The target is a heme-binding protein from Hyphomicrobiales.

Target sequence: MDEINYDDVRAAIEVTRSKAQEIGRAFSMAILDSGRNLIAFARLPGAPLGTIEAAQGKAYAAASLGMATQDIDPLVQPGAALYGMPQAHHHPFITFGGGIPFRRGGRLCGAVGVSGGSLDEDIAMATAAVRSLEQAD

Starting nanobody, numbered sequentially along its chain: EVQLVESGGGLVQAGGSLRLFCAASGFTDSDGIWAWLRQAPGKRREWVALIAPDDAQFYADSVKDRFTISRDNAKNTVSLQMNSLKPEDTAIYFCARVERGGKFLWGQGTQVTVSS

Folding the sequences together gives this model.
């Protein structure tokens, strides 16, 4: 089955927490389904309040386009083809690195967003979560 | 190689309607996004509408409630229904596709001219 269950969510959160401990970061994390509905949210103690909305906005952007936010970001810069598109959403649409879609059987199932470190660190944490979600059966 | 070909452009009076089509040759995975962009004379190219893999649709404020993007996966096409057209909608309209991993595909454009 391609549907995400509770155990998949718990495993993804734990893998992300372990990665954050390795790099010395506190984070917020959001997992959304392909319809951009919230499945889970976690915030480690000490994660700045701004990470709460940022993690959700990154997951929202990645789920909306089926693309990692690091790949979306160049497309929405001044002069780029999709400039202005993030502002057309009624929800936070955040294109900084750290939002990554996840797939099962080639089908988009949702996205993870992480905020709390550098952009590279957020990408690394989100990647760990996505690998866990894509490996689960 | 994959090519995107737009059609359906032309001359139309203000208040009228027009439907643009875009077909992909030799495509492609189902997880890509389709977009329509336009470039008016003397202006930069701007996005107009986008349809995501789950069929969620997004529109620039200037066309919201007047334009509708839709796709037909069986025919590997996307279309743009343009209603209540205004002279400021005059532009070359481009079809675009962004595939998983960020590969960007671009059409040659079709001219839409809206007379007052």
């Amino acid at each position: 089955m391609d549907e995400i269950n509770y155990d998949d969510v718990r495993a993804a959160i734990e893998v992300t927490r372990s990665k954050a401990q390795e790099i010395g970061r506190a984070f917020s994390m959001a997992i959304l389904d392909s319809g951009r509905n919230l499945i889970a949210f976690a915030r480690l103690p000490g994660a700045p309040l701004g990470t709460i909305e940022a993690a959700q906005g990154k997951a929202y952007a990645a789920a909306s386009l089926g693309m990692a936010t690091q790949d979306i970001d160049p497309l929405v810069q001044p002069g780029a083809a999709l400039y202005g598109m993030p502002q057309a959403h009624h929800h936070p649409f955040i294109t900084f690195g750290g939002g990554i879609p996840f797939r099962r059987g080639g089908r988009l199932c949702g996205a993870v967003g992480v905020s709390g470190g550098s952009l590279d660190e957020d990408i690394a944490m989100a990647t760990a979560a996505v690998r866990s979600l894509e490996q689960a059966d | 190689e994959v090519q995107l070909v737009e059609s359906g452009g032309g001359l139309v009076q203000a208040g009228g309607s027009l439907r643009l089509f875009c077909a992909a040759s030799g495509f492609t995975d189902s997880d890509g996004i389709w977009a329509w962009l336009r470039q008016a004379p003397g202006k930069r190219r701007e996005w107009v509408a986008l349809i995501a893999p789950d069929d969620a649709q997004f529109y620039a404020d200037s066309v919201k409630d007047r334009f509708t993007i839709s796709r037909d996966n069986a025919k590997n096409t996307v279309s743009l229904q343009m209603n209540s057209l205004k002279p400021e909608d005059t532009a070359i309209y481009f079809c675009a596709r962004v595939e998983r991993g960020g590969k960007f595909l671009w059409g040659q454009g079709t001219q839409v001219t809206v007379s007052s």

Every structure and effect described here comes from computation, and none has been confirmed by experiment.

## Step 1: Positions 50 and 54

What happens when the binder's CDR2 takes two mutations, Leu50 to Phe and Asp54 to Ser? The result is a far poorer predicted binder, and the starting design remains the incumbent, the best design so far. Leu50 rests against the target's Leu65 and Leu82, while Asp54 only grazes its Ser34. The variant has no reliable modelled placement. A phenyl ring may be too bulky between those leucines, but the two mutations cannot be judged separately.

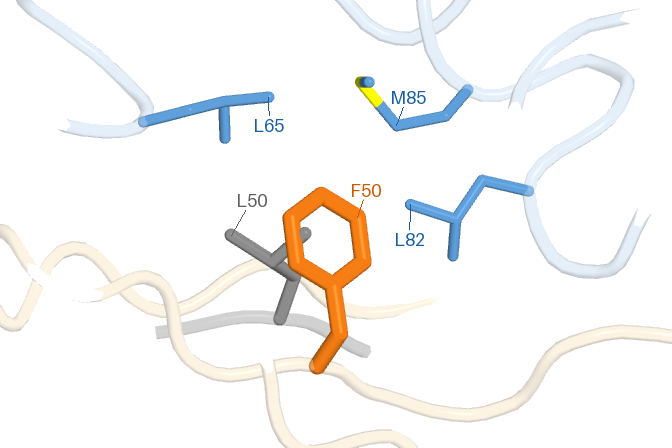
Leu50 to Phe near the target's Leu65, Leu82 and Met85, with the old side chain gray, the new one orange and target residues blue. Throughout, dashed lines are the polar contacts of just the one model drawn; the text follows the consensus of the predictions, so the two can differ.

## Step 2: Position 98

Does Val98 to Ile, in CDR3, make a difference? The predicted effect is neutral, so the incumbent stays. Valine lies against the target's Met67 and Leu75. Isoleucine keeps Met67 and trades Leu75 for Leu82, while the binder's Trp47 loses touch with the target's Gly84. The extra carbon seems to redistribute nonpolar contact without a net gain.

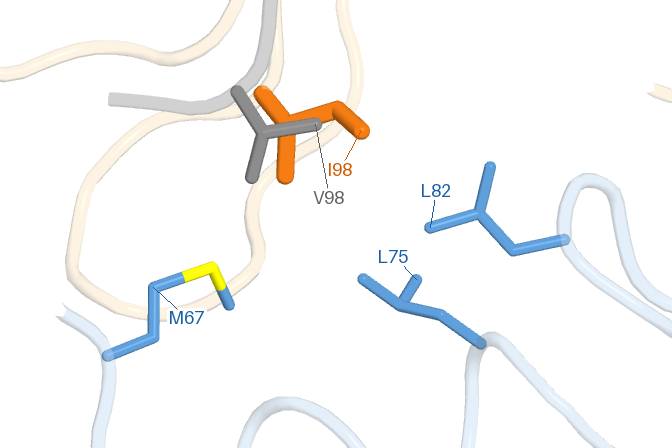
Val98 to Ile beside the target's Met67, Leu75 and Leu82.

## Step 3: Position 101

How does CDR3 respond to Gly101 to Thr? The mutation is predicted to be harmless, but it brings no gain and is not kept. Threonine, like glycine, only brushes the target's Asp71. The binder's Phe104 picks up a contact with the target's Leu82, evidently to little effect.

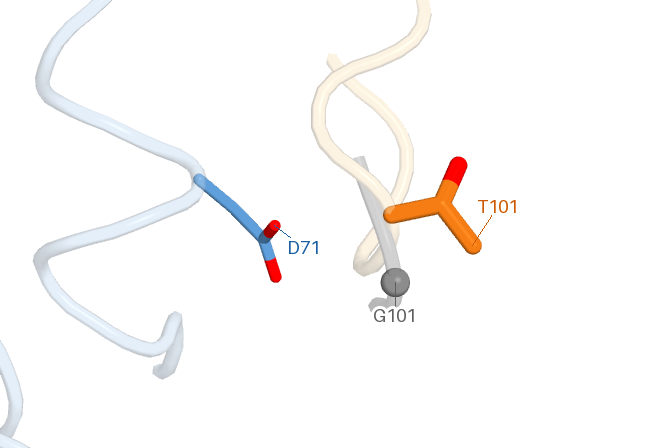
Gly101 to Thr near the target's Asp71.

## Step 4: Position 56

What comes of Ala56 to Leu in CDR2? This variant is a better predicted binder and becomes the incumbent. Alanine scarcely reaches the target's Arg36, whereas leucine settles against both Arg36 and Ser64. Although arginine is charged at its tip, its stem offers a surface that suits a nonpolar neighbour.

Other binder residues adjust too. Trp47 gains a hydrogen bond to the backbone of the target's Tyr83, and Phe58 meets its Met85 and Phe93, though Leu50 leaves its Leu65. The benefit may come from this wider reseating as well as from the leucine itself.

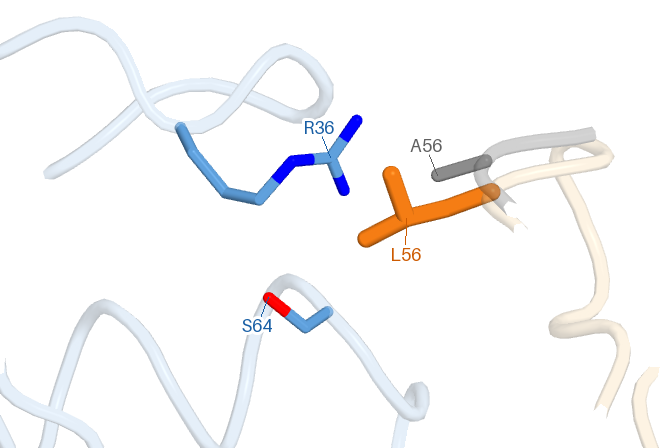
Ala56 to Leu beside the target's Arg36 and Ser64.

## Step 5: Positions 52 and 102

How does the incumbent take Ala52 to Pro in CDR2 together with Gly102 to Leu in CDR3? The predicted effect is strongly negative, and both are dropped. Proline keeps alanine's contact with the target's Leu65 and adds Ser64. Leu102 presses on the target's Asp71, where glycine only skirted Met67, Asp71 and Leu75. Meanwhile the binder's Leu56 loses Ser64 and its Val98 loses Leu75. Either mutation could strain its loop, and a leucine is a poor partner for a carboxylate, but neither is tested alone.

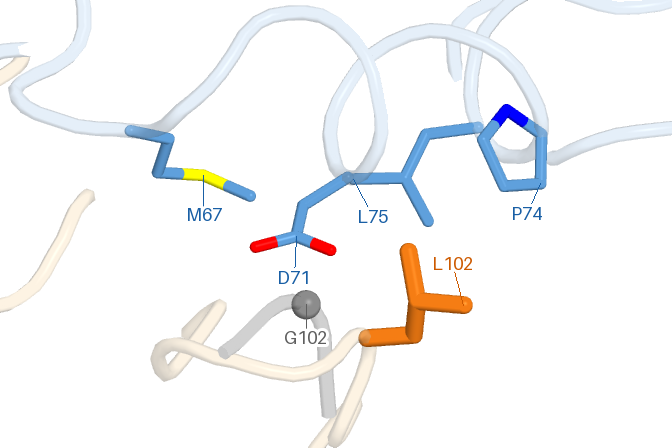
Gly102 to Leu near the target's Met67, Asp71, Pro74 and Leu75.

## Step 6: Position 99

Does it matter if CDR3 gives up a negative charge through Glu99 to Gln? Predicted binding is essentially unchanged, and the incumbent stands. Both side chains make only glancing contact with the target's Met67, so the charge probably has little to do here. The binder's Val98 slips off the target's Leu75 at no apparent cost.

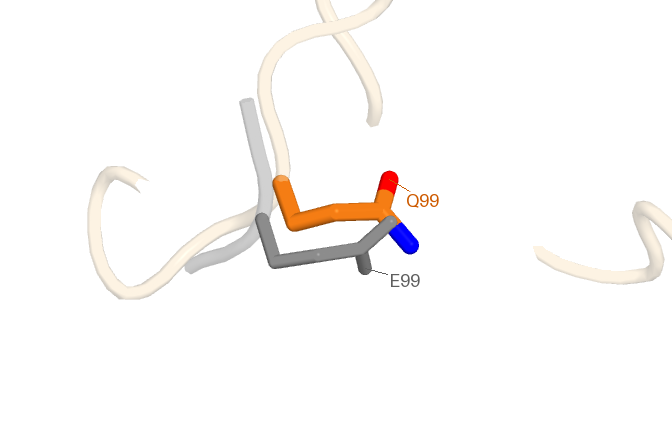
Glu99 to Gln, with no target residue close enough to be drawn.

## Step 7: Position 56

What does Leu56 to Glu do in CDR2? The variant is expected to be a much weaker binder, so leucine stays. Glutamate forms a salt bridge with the target's Arg36 but gives up Ser64. The contacts that arrived with leucine also disappear: the binder's Trp47 loses its hydrogen bond to Tyr83, and its Phe58 leaves Met85 and Phe93. A charge pair must repay the cost of shedding water, and this one apparently cannot also make up for the lost fit.

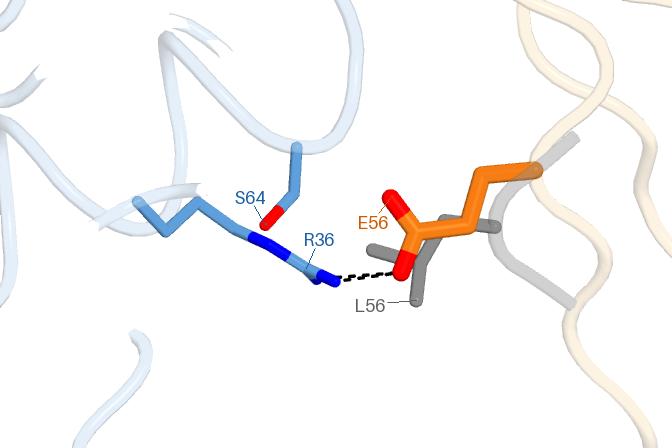
Leu56 to Glu beside the target's Arg36 and Ser64.

## Step 8: Position 33

What follows from shortening a CDR1 side chain, Ile33 to Val? The mutation is predicted to be helpful and joins Leu56 in the new incumbent. Valine leans on the target's Leu65 just as isoleucine does, and the only other change is that the binder's Val98 loses the target's Leu75. The smaller residue may sit more comfortably, but the contacts do not explain the gain.

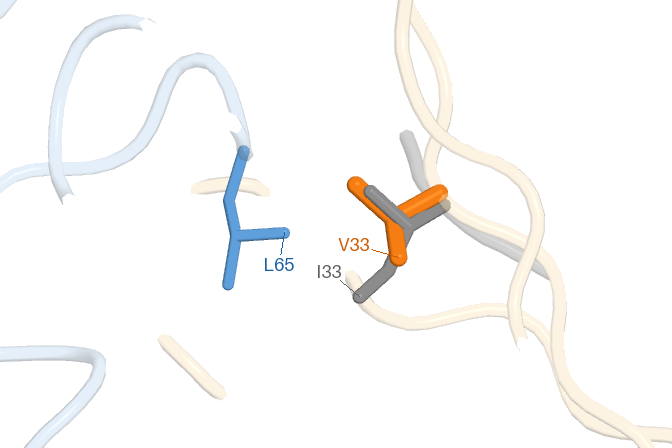
Ile33 to Val beside the target's Leu65.

## Step 9: Positions 54 and 98

What if Asp54 to Tyr in CDR2 is paired with Val98 to Asp in CDR3? Together they are predicted to be very harmful, and neither is carried forward. In the incumbent, Asp54 has no consistent partner and Val98 rests on the target's Met67. The variant cannot be placed on the target with confidence. Putting a charge where valine and isoleucine both find nonpolar company is a plausible cause, although the tyrosine may contribute.

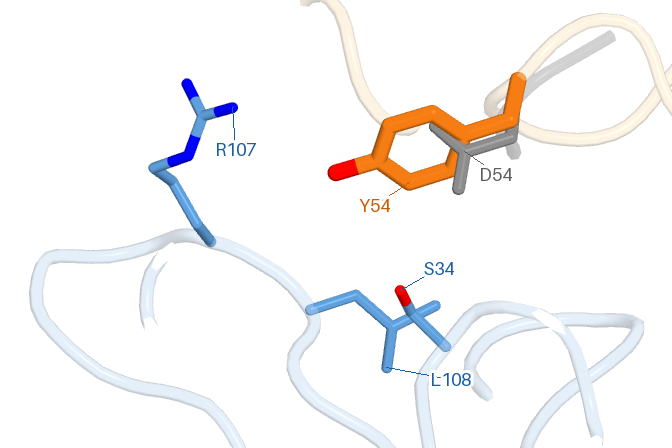
Asp54 to Tyr, with the variant laid onto the earlier design's pose, near the target's Ser34, Arg107 and Leu108.

## Step 10: Position 56

What is the effect of removing a side chain altogether, Leu56 to Gly? It gives a far poorer predicted binder, and the incumbent is retained. Glycine loses the target's Ser64 and hardly reaches Arg36. The binder's Leu50 regains Leu65, but its Trp47 again loses the bond to Tyr83, and its Phe58 loses Met85 and Phe93. Since alanine, glutamate and glycine all lack these contacts, leucine's nonpolar bulk probably supports the neighbouring interface.

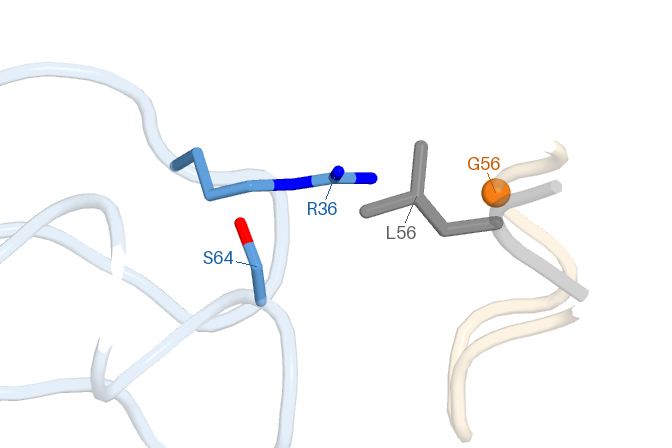
Leu56 to Gly near the target's Arg36 and Ser64.

## Step 11: Positions 56 and 104

How do two polar replacements fare, Leu56 to Ser in CDR2 and Phe104 to Asn in CDR3? Binding is expected to be much weaker, and both are discarded. No dependable pose emerges. The incumbent's Leu56 lies on the target's Arg36 and Ser64, and its Phe104 covers Leu75, Ala81 and Leu82. Small polar groups are likely poor substitutes at either spot. Losing leucine is costly on its own, so asparagine's share is unknown.

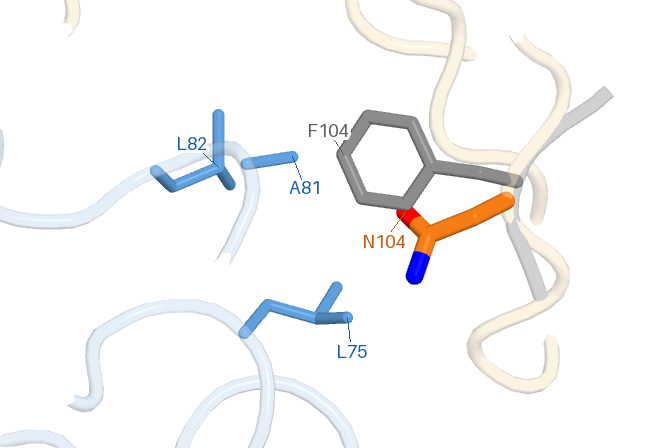
Phe104 to Asn near the target's Leu75, Ala81 and Leu82.

## Step 12: Positions 31 and 58

What do Asp31 to Tyr in CDR1 and Phe58 to Tyr in CDR2 bring? Their predicted effect is sharply negative, leaving the incumbent in place. Tyr31 touches the target's Arg103 and Gly106 but forfeits aspartate's salt bridge to Arg103. Tyr58 keeps the target's His89, abandons Met85 and Phe93 for Ser64 and Leu65, and hydrogen-bonds to Arg36 and Ser64, including the latter's backbone.

Elsewhere, the binder's Val98 regains Leu75, but its Trp47 loses Tyr83 and Gly84, and its Pro53 loses Leu65. The new hydrogen bonds appear not to compensate for this disruption, though the blame cannot be divided between the tyrosines.

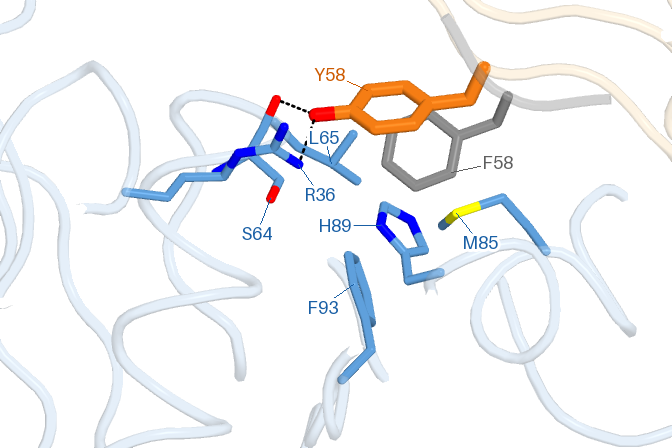
Phe58 to Tyr among the target's Arg36, Ser64, Leu65, Met85, His89 and Phe93.

## Step 13: Positions 53 and 104

Where do Pro53 to Ala in CDR2 and Phe104 to Leu in CDR3 lead? The pair is predicted to be harmless, without displacing the incumbent. Alanine gives up proline's contacts with the target's Leu65 and Leu108 and merely grazes Ser64. Leucine holds on to the target's Leu75 but not Ala81 or Leu82. Those lost contacts may be dispensable, or the two mutations may offset each other.

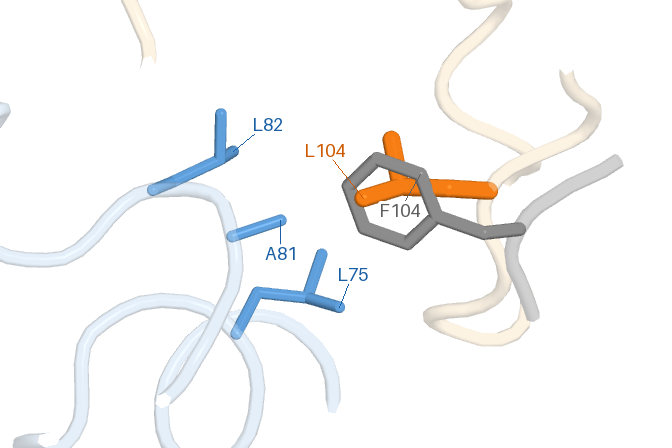
Phe104 to Leu near the target's Leu75, Ala81 and Leu82.

## Step 14: Position 58

How does CDR2 respond to Phe58 to Leu alone? The variant is expected to be a far weaker binder, so phenylalanine stays. Leucine still reaches the target's Met85 and His89 but not Phe93, and the binder's Phe104 comes away from the target's Leu75 and Leu82. Being nonpolar is apparently not enough here: the flat ring may fit against His89 and its neighbours in a way that a branched chain cannot.

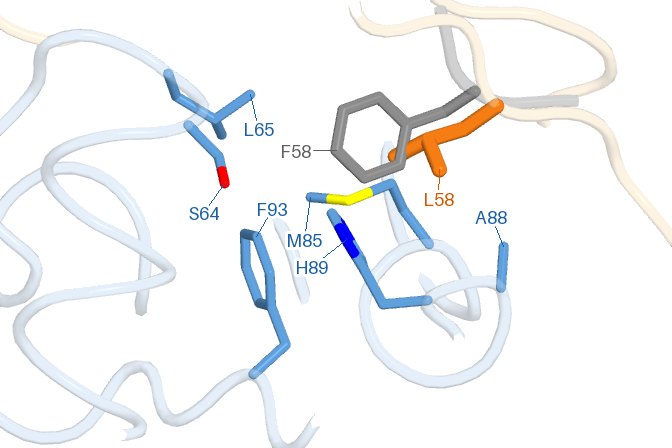
Phe58 to Leu among the target's Ser64, Leu65, Met85, Ala88, His89 and Phe93.

## Step 15: Position 100

What happens with Arg100 to Leu in CDR3? The predicted effect is negative, and the mutation is not kept. The binder's arginine lies against the target's Arg103 despite their like charges, whereas leucine finds no lasting contact. Arginines can stack their flat ends or rest stem against stem, so the contact may be worth more than the repulsion costs.

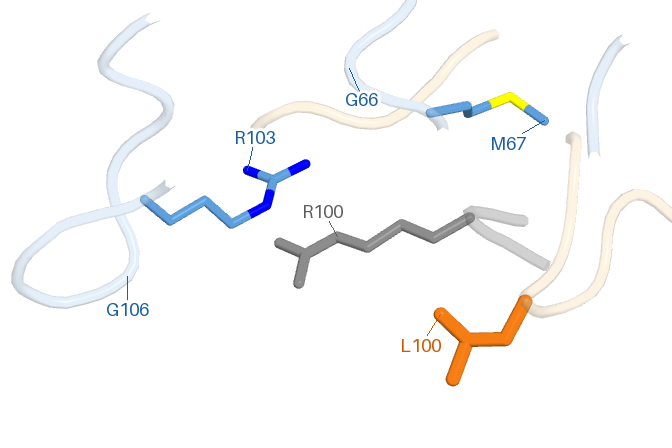
Arg100 to Leu near the target's Gly66, Met67, Arg103 and Gly106.

## Step 16: Position 101

What does Gly101 to Pro do to CDR3? It is predicted to be harmful, and the incumbent holds. Proline makes firmer contact with the target's Asp71, but the binder's Arg100 loses Arg103 and its Phe58 loses Met85 and Phe93. Because threonine is tolerated here, the likely trouble is proline's constrained backbone rather than the mere presence of a side chain.

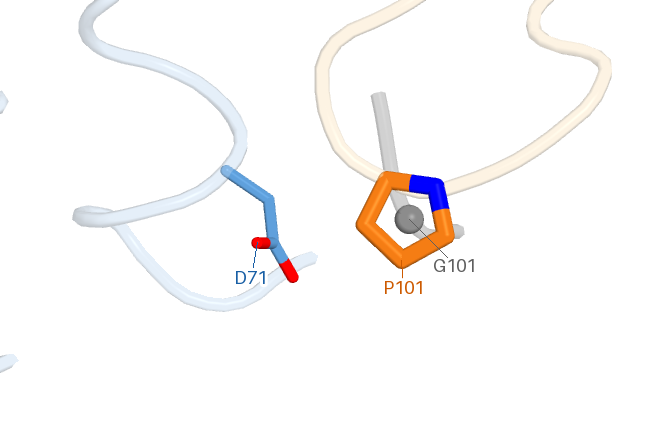
Gly101 to Pro beside the target's Asp71.

## Step 17: Positions 34 and 104

What results from Trp34 to Val in CDR1 with Phe104 to Ile in CDR3? The variant is expected to be a stronger binder, and both mutations enter the incumbent. Neither tryptophan nor valine at position 34 makes regular contact with the target. Isoleucine keeps the target's Leu75 and releases Ala81 and Leu82, while the binder's Phe58 loses Phe93. These contacts do not account for the improvement, and neither mutation can be credited alone.

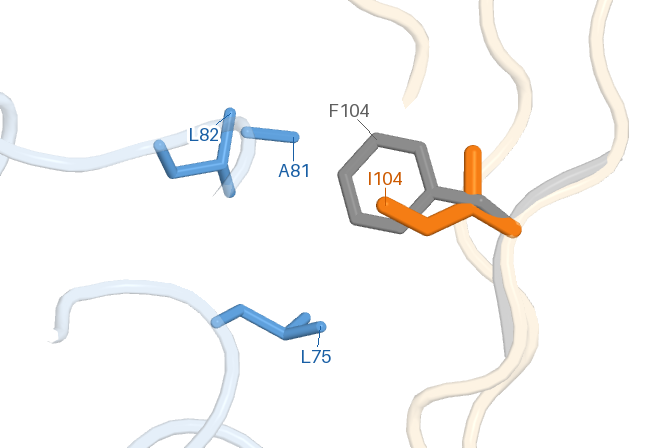
Phe104 to Ile near the target's Leu75, Ala81 and Leu82.

## Step 18: Position 99

Does Glu99 to Leu in CDR3 change anything? The predicted effect is negligible, and glutamate stays. Leucine also just skims the target's Met67, and the binder's Phe58 recovers Phe93 without a clear benefit. With charged, polar and nonpolar residues performing alike, this position seems peripheral.

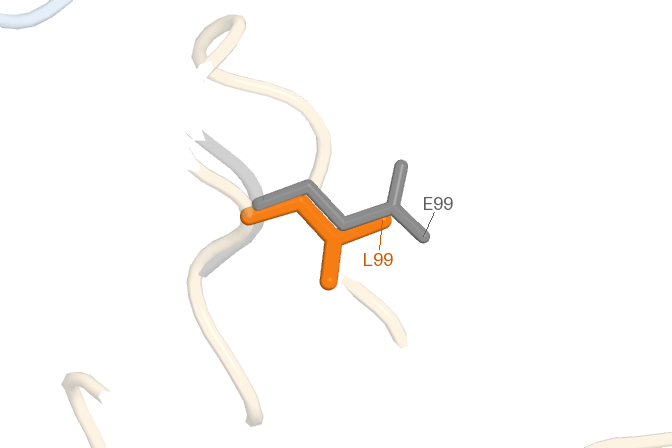
Glu99 to Leu, with no target residue near enough to be drawn.

## What the predictions favor

The best design is the incumbent from step 17, carrying Ile33 to Val, Trp34 to Val, Ala56 to Leu and Phe104 to Ile. It is a far better predicted binder than the starting nanobody, and its interface is modelled with confidence.

Final sequence: EVQLVESGGGLVQAGGSLRLFCAASGFTDSDGVVAWLRQAPGKRREWVALIAPDDLQFYADSVKDRFTISRDNAKNTVSLQMNSLKPEDTAIYFCARVERGGKILWGQGTQVTVSS

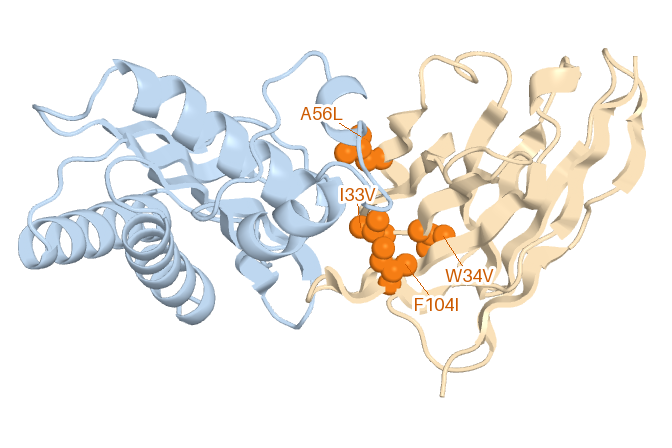
The whole final complex, with the target pale blue, the binder pale orange and the side chains that differ from the start as orange spheres.

The predictions favor a largely nonpolar binder surface, with the clearest preferences in CDR2. Position 56 does best with leucine against the target's Arg36 and Ser64, and position 58 with phenylalanine against its His89. The target's helical Leu65 is met by the binder's Val33, Ala52 and Pro53, with valine preferred over isoleucine at 33.

The binder's framework also contributes, though it is never varied. Trp47 lies across the target's Leu82, Gly84, Met85 and Ala88 and hydrogen-bonds to the Tyr83 backbone, while Leu37 and Trp106 flank the target's Ala81. Leu50 of CDR2 adds to the cover on Leu82.

In CDR3, the predictions favor valine or isoleucine at 98 against the target's Met67, a nonpolar residue at 104 against its Leu75, and arginine over leucine at 100 beside its Arg103. Ile104 is supported only in combination with Val34, and position 99 is permissive.

The mutations to avoid are glutamate or glycine at 56, leucine at 58 or 100, and proline at 101. Aspartate at 98, asparagine at 104 and tyrosine at 58 are suspect, but appear only in paired mutations. On this target, a new salt bridge or hydrogen bond is not predicted to pay off when the surrounding fit is disturbed.